Biochemist: The target is a peptidyl-prolyl cis-trans isomerase from Rhodohalobacter sp. SW132, or possibly one domain of it: MPDWDRLHALGTRPHWRLETSRGVVEVRLDPLTAPFTVSSIDSLTRAGAYEGAAFHRVVRNFVVQGGDFDRRDGFGGPDYRIPTEPSTRSFERGSVGIASSGTDTEGGQFYFMHIWAPHLDGSYTRFGEVVRGMDVVDKLRIGDRVERASISVR

The starting design is a 94-residue minibinder: SELERLKERYERAWARLFSLLERTRENPKAKRHAIIAMKNKVAANDAIALIERRSANPKRLLTKKERERLLRFIKRSLKRMEKHIDKVAEYLSQ

Structure prediction before any mutation:
């Protein structure tokens, strides 16, 4: 269940700041579209779960995926799963999605879009967009890490 | 090697799809095929990456039979990708 009091405190456009081994990426989160996912990201971030988490999957000109905390090969994540939160928003370049292996299997792993990916539109959770550091996203490689993560109210 | 030839084929198919992708936004029939092409691109990429990751780990090496299955899967995925890219181009030319 989302922490509704916390979500209300975050407002409609909180920022997720990721200090990566390649530089800073700042994501504007969309709690109105994806309240379960944003609540989970916020909780995991405040718990320090993403610190040291690897970027473990890079598909050239598609996505870079990370958030494999506990350093497993793409199988790391929290003990819980969250529902898929589809919307009318397109997965444009710079969109941020939560990884899944099917409907309602989402954990803590996230991905950044390199390009628009029409096959994701309407079927997957898009919970934010990169507002700073898209050049950093383009440089991320397997083995790069999130070194620090934080949430700020805007 | 067969894997290297498939990787080259993959890159050519992707370059072609990428050059067409933005034009599909306003063409529902082309977009439908672009979606299928993208799914097959991702499937092929993941299978290539699996072969490469397992080849780099002496404790987890693929058997000959497992490697052959993945190579066949990559070939089928690329064939479907290419077919649907052709359809994208066809509908965009209408």
């Amino acid at each position: 269940m989302p922490d509704w009091d916390r979500l209300h405190a975050l407002g409609t456009r909180p920022h997720w700041r990721l200090e990566t081994s390649r530089g800073v990426v700042e994501v504007r989160l969309d709690p109105l579209t994806a309240p379960f996912t944003v609540s989970s990201i916020d909780s995991l971030t405040r718990a320090g779960a993403y610190e040291g988490a690897a970027f473990h999957r890079v598909v050239r000109n598609f996505v870079v995926q990370g958030g494999d905390f506990d350093r497993r090969d793409g199988f790391g994540g929290p003990d819980y799963r969250i529902p898929t939160e589809p919307s009318t928003r397109s997965f444009e370049r710079g969109s941020v999605g939560i990884a899944s292996s099917g409907t309602d299997t989402e954990g803590g792993q996230f991905y950044f879009m390199h390009i628009w990916a029409p096959h994701l539109d309407g079927s997957y959770t898009r919970f934010g967009e990169v507002v700073r550091g898209m050049d950093v996203v383009d440089k991320l490689r397997i083995g790069d890490r999130v070194e620090r993560a934080s949430i700020s109210v805007r | 090697s067969e894997l290297e030839r498939l990787k080259e084929r993959y890159e050519r198919a992707w370059a072609r799809l990428f050059s067409l992708l933005e034009r599909t936004r306003e063409n529902p029939k082309a977009k439908r095929h672009a979606i299928i092409a993208m799914k097959n691109k991702v499937a092929a990429n993941d299978a290539i990456a699996l072969i490469e990751r397992r080849s780099a780990n002496p404790k987890r090496l693929l058997t000959k039979k497992e490697r052959e299955r993945l190579l066949r899967f990559i070939k089928r995925s690329l064939k479907r990708m290419e077919k649907h890219i052709d359809k994208v181009a066809e509908y965009l030319s209408q």

Where do they meet?

Structural biologist: Two binder helices cover the target's strand and loop residues from Arg57 to Phe62, its loop residues Glu92, Ile115 and Trp116, and its helical Pro118 and His119. Most contacts are packing, with salt bridges from binder Arg25 to target Glu92 and binder Asp46 to target Arg57. All structures and outcomes here come from prediction, not measurement.

Biochemist: What does R12K do in the first round?

Structural biologist: Predicted binding is essentially unchanged, so the starting design remains the current lead. The replacement keeps a positive charge on helix 1, and neither side chain makes steady contact with the target.

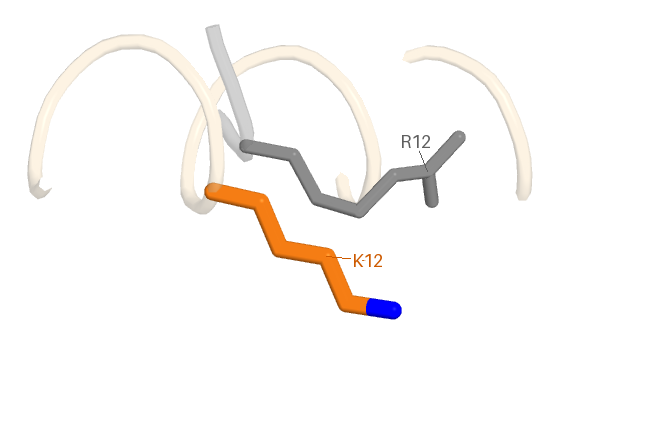
R12K, with the old side chain gray and the new one orange; target residues, blue in close-ups, are too distant to appear here. Each close-up shows one of several predicted models, with close polar atoms joined by dashes; some don't hold up in repeat predictions, and the text doesn't count them.

Biochemist: And W14K, on the same helix?

Structural biologist: It ranks worse. The binder's Trp14 rests against target Asn61 and Ile115, whereas the lysine variant cannot be placed reliably. In this design, the broad ring may help seat the helix.

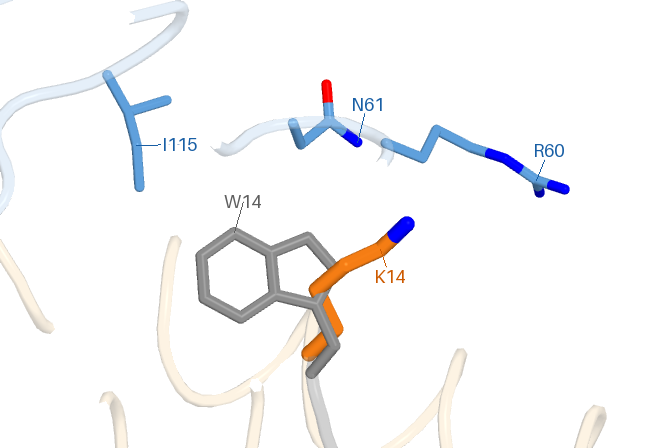
W14K beside target Arg60, Asn61 and Ile115.

Biochemist: What about M38I and V42Y together, on helix 2?

Structural biologist: The pair scores below the current lead. Binder Met38 touches target His119, and binder Val42 touches target Phe62, but the variant has no dependable binding geometry. Branching at 38 or bulk at 42 could be responsible; this round cannot separate them.

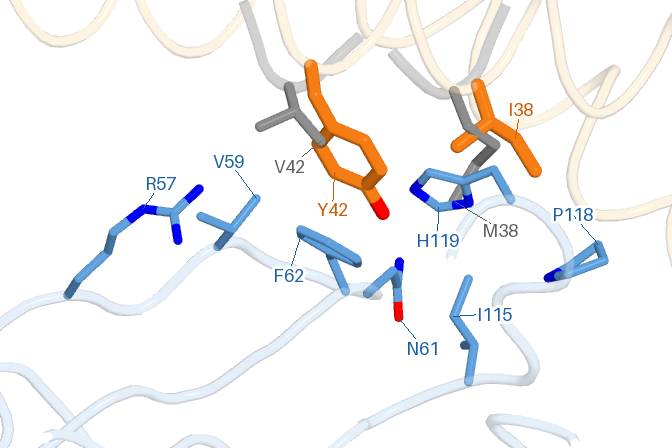
M38I and V42Y with nearby target residues, including Phe62 and His119.

Biochemist: How does R25I fare?

Structural biologist: The modelled interaction gets weaker. Arg25, on binder helix 1, pairs with the target's Glu92 and lies against its Trp116. Isoleucine cannot form that salt bridge, a plausible cause, although the variant's placement is uncertain.

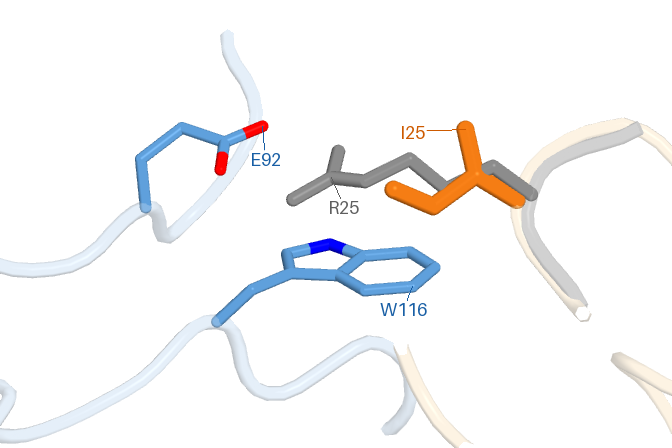
R25I, superimposed on the earlier design's pose, near target Glu92 and Trp116.

Biochemist: Back at position 14, what comes of W14Y?

Structural biologist: It ranks about the same and is not kept. Tyrosine preserves the packing against target Asn61 and Ile115 and adds a hydrogen bond to the Asn61 backbone. One aromatic ring apparently stands in for another, with no net gain from that bond.

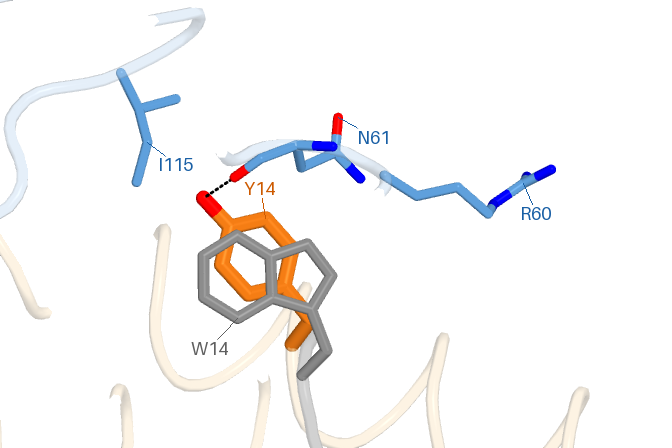
W14Y beside target Arg60, Asn61 and Ile115.

Biochemist: And R25M?

Structural biologist: It is predicted to bind more weakly. Methionine is long and flexible like arginine, but offers no charge to target Glu92, and no reliable arrangement emerges. Together with isoleucine, it suggests that hydrophobic character alone is insufficient here.

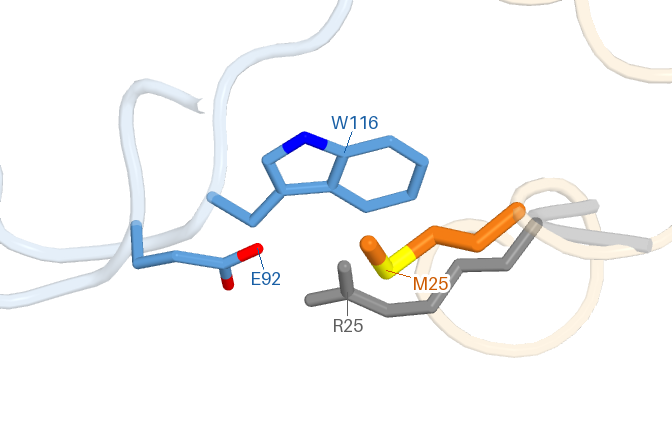
R25M, superimposed on the earlier design's pose, near target Glu92 and Trp116.

Biochemist: What happens with Y10F?

Structural biologist: Predicted binding is improved, and this becomes the current lead. The replacement removes a hydroxyl on helix 1, where neither ring steadily contacts the target. Elsewhere, binder Trp14 gains a hydrogen bond to the target's Arg60 backbone and packing against its Phe62, while binder Phe18 reaches target Asn61. The benefit therefore looks indirect, perhaps a shift in how the helix sits.

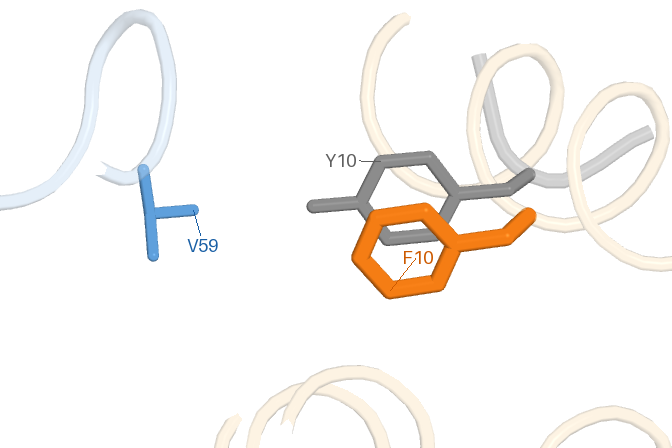
Y10F with target Val59.

Biochemist: With Phe10 in place, what does M38Y do?

Structural biologist: It ranks worse. Binder Met38 now touches both Phe62 and His119 of the target, while the tyrosine variant has no trustworthy placement. A rigid ring may fit poorly where a flexible chain can adapt.

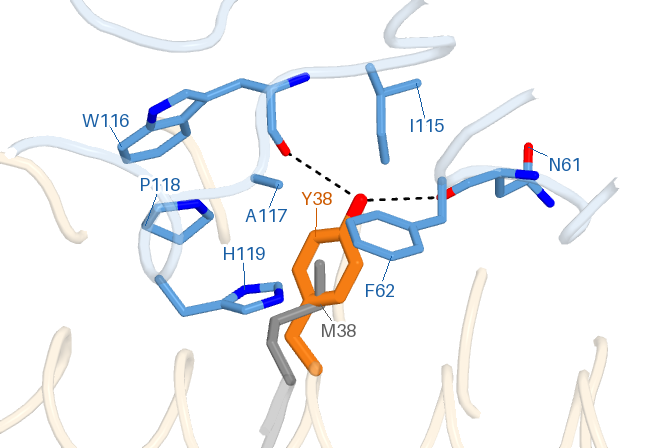
M38Y among target residues including Phe62, Pro118 and His119.

Biochemist: How about K41F with N45W?

Structural biologist: The modelled interaction gets stronger, and both helix 2 replacements join the current lead. Binder Lys41 touches target Phe62; phenylalanine keeps that contact and adds Val59. Binder Asn45 touches target Val59; tryptophan also reaches Arg57. The rings probably cover more of these strands, though neither earns the credit alone.

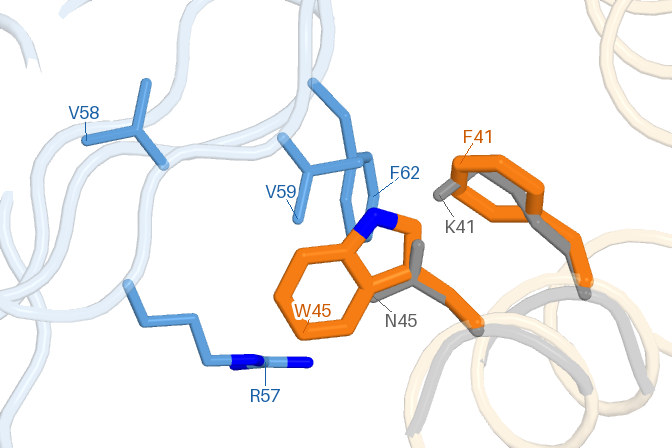
K41F and N45W with target Arg57, Val58, Val59 and Phe62.

Biochemist: What follows from F41L?

Structural biologist: Predicted binding is reduced, so Phe41 stays. Leucine retains target Phe62 but loses Val59. Binder Trp45 also trades target Arg57 for Val58, and helix 1 gains some packing. The aromatic ring's greater reach seems useful here.

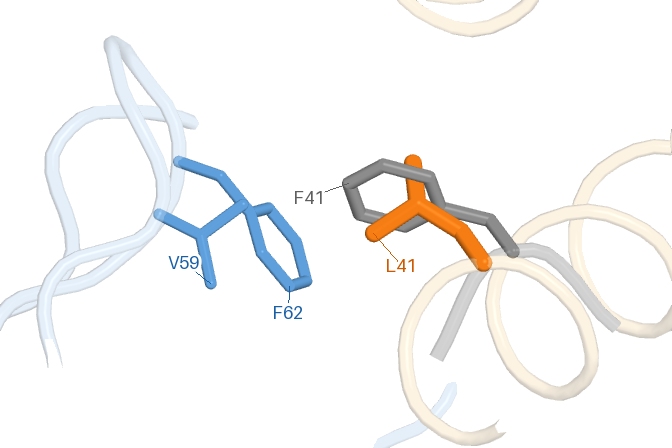
F41L beside target Val59 and Phe62.

Biochemist: And I35M, earlier in helix 2?

Structural biologist: That scores below the current lead. Both side chains lie against target Pro118 and His119, so the contacts do not explain the difference.

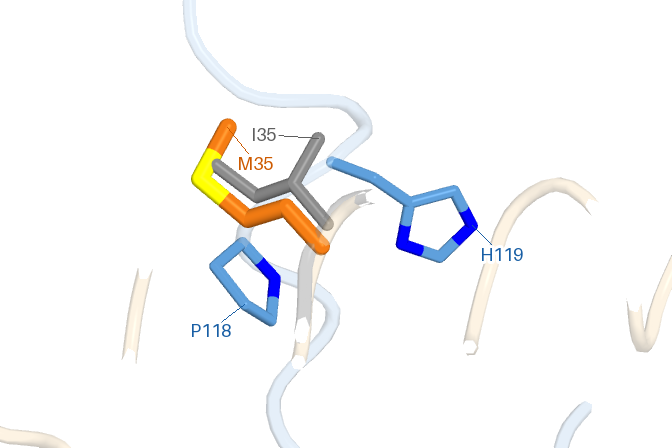
I35M beside target Pro118 and His119.

Biochemist: What does I35Y give?

Structural biologist: It ranks far worse. Isoleucine's fit against target Pro118 and His119 gives way to a complex too uncertain to interpret. The large ring may simply lack room.

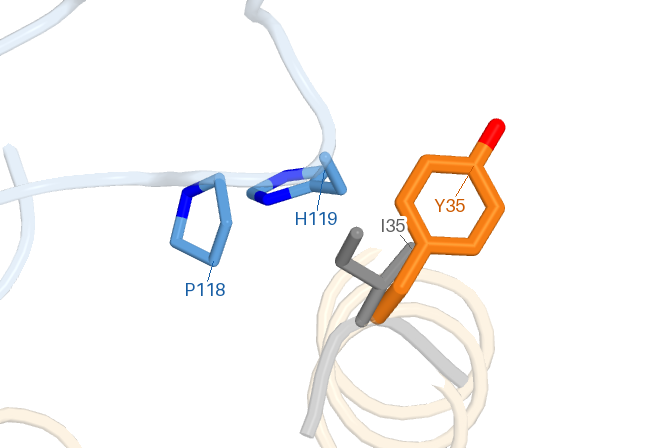
I35Y beside target Pro118 and His119.

Biochemist: How does V42L compare?

Structural biologist: It is predicted to bind more weakly. Binder Val42 sits against target Phe62, whereas leucine meets His119 instead, and binder Met38 picks up target Pro118. The shorter valine seems better matched to Phe62.

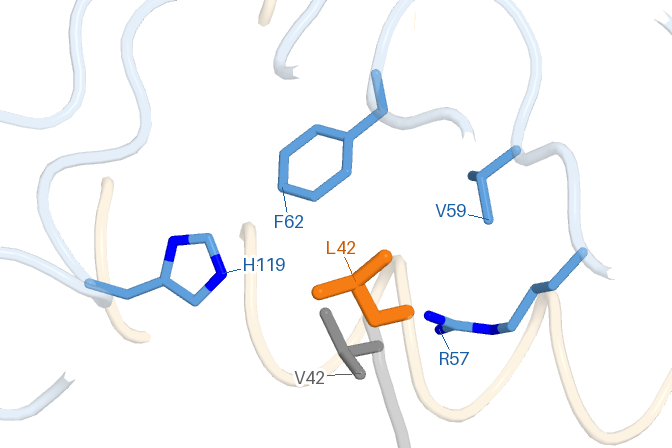
V42L with target Arg57, Val59, Phe62 and His119.

Biochemist: What about L21W, on helix 1?

Structural biologist: The modelled interaction weakens. Binder Leu21 touches target Ile115, Trp116 and Pro118; tryptophan loses Pro118 but hydrogen-bonds to the Trp116 backbone. Among other shifts, binder Trp14 and Phe41 both lose target Phe62. The extra bulk may displace the binder enough to outweigh its new contacts.

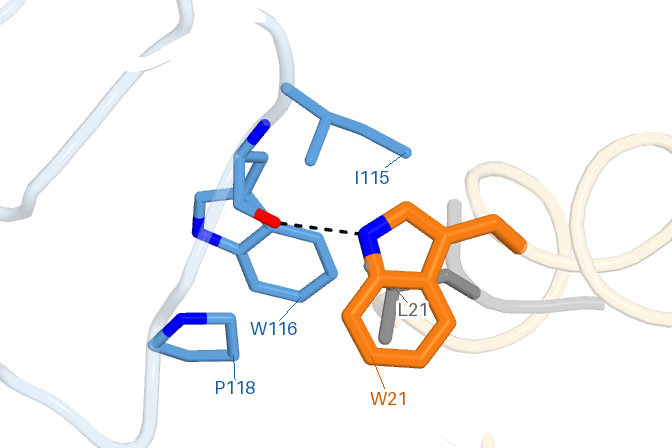
L21W with target Ile115, Trp116 and Pro118.

Biochemist: And the round with I35P?

Structural biologist: It scores about level, so Ile35 stays. Proline keeps the contacts with target Pro118 and His119, and binder Met38 gains Pro118. Proline often strains a helix, but its compact nonpolar ring appears tolerated here.

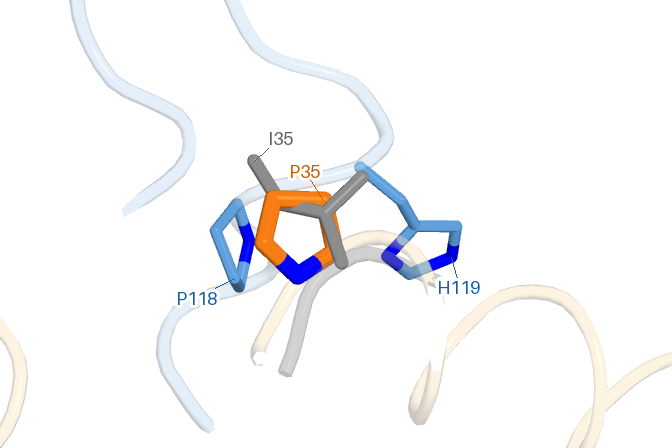
I35P beside target Pro118 and His119.

Biochemist: What does W14K do in the current lead?

Structural biologist: It ranks far better and is carried forward. Lysine keeps tryptophan's hydrogen bond to the target's Arg60 backbone, loses its packing against Asn61 and Phe62, and brings a like charge near Arg60. Those contacts hardly explain the gain. Elsewhere, binder Phe18 gains target Phe62 and binder Trp45 gains target Val58, while binder Leu21 loses target Ile115 and binder Phe41 loses target Val59.

The same replacement ranks worse in the starting design. Perhaps Phe10, Phe41 and Trp45 now give enough support for the binder to settle differently without the ring at 14.

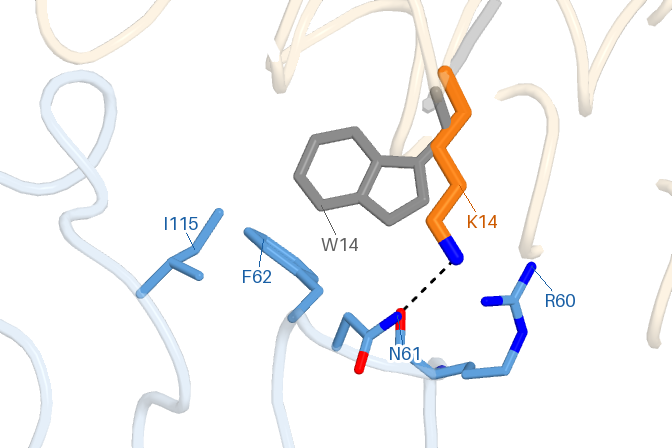
W14K with target Arg60, Asn61, Phe62 and Ile115.

Biochemist: What about R25E together with I35T?

Structural biologist: Predicted binding is greatly reduced. Binder Glu25 still touches target Trp116 but loses the salt bridge to Glu92, whose charge it now shares. Binder Thr35, smaller and more polar than isoleucine, keeps target His119 but loses Pro118. Either loss could matter, or both.

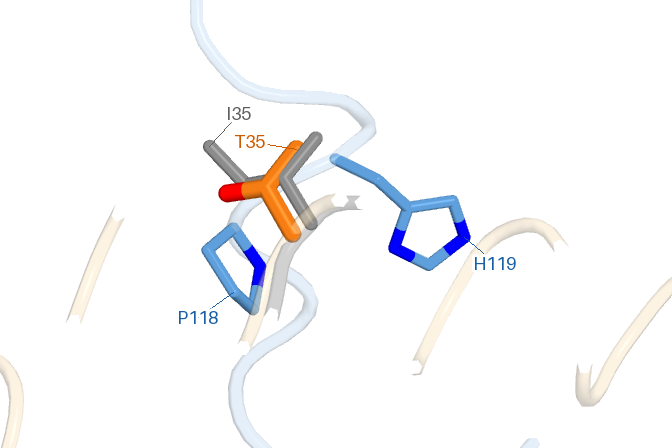
I35T beside target Pro118 and His119.

Biochemist: Which design comes out best overall?

Structural biologist: The one carrying Y10F, W14K, K41F and N45W. It ranks far above the start, and its interface is predicted with confidence. Its sequence is: SELERLKERFERAKARLFSLLERTRENPKAKRHAIIAMKNFVAAWDAIALIERRSANPKRLLTKKERERLLRFIKRSLKRMEKHIDKVAEYLSQ

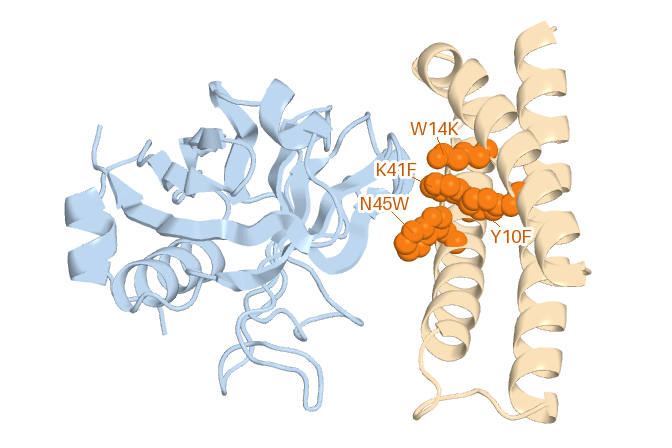
The final complex, with the target pale blue, the binder pale orange and the side chains that differ from the start as orange spheres.

Biochemist: So what does this target want from a binder?

Structural biologist: The predictions favor aromatic cover over the target's strands, with binder Trp45 across Arg57 to Val59, and binder Phe18 and Phe41 against Phe62. Beside them, they favor a small Val42 and a flexible Met38. Around target Trp116, Pro118 and His119, modest nonpolar side chains suit, such as binder Leu21 and Ile35.

Salt bridges accompany this packing: binder Arg25 with target Glu92, binder Glu11 with target Arg60, and binder Asp46 with target Arg57, though only the first is probed by replacements. Phenylalanine is preferred to tyrosine at binder position 10, and lysine at 14 is favored only in the design already carrying Phe10, Phe41 and Trp45.

On the binder, the predictions argue against removing the positive charge at 25, putting large rings at 21, 35 or 38, or using methionine at 35 or leucine at 41 or 42.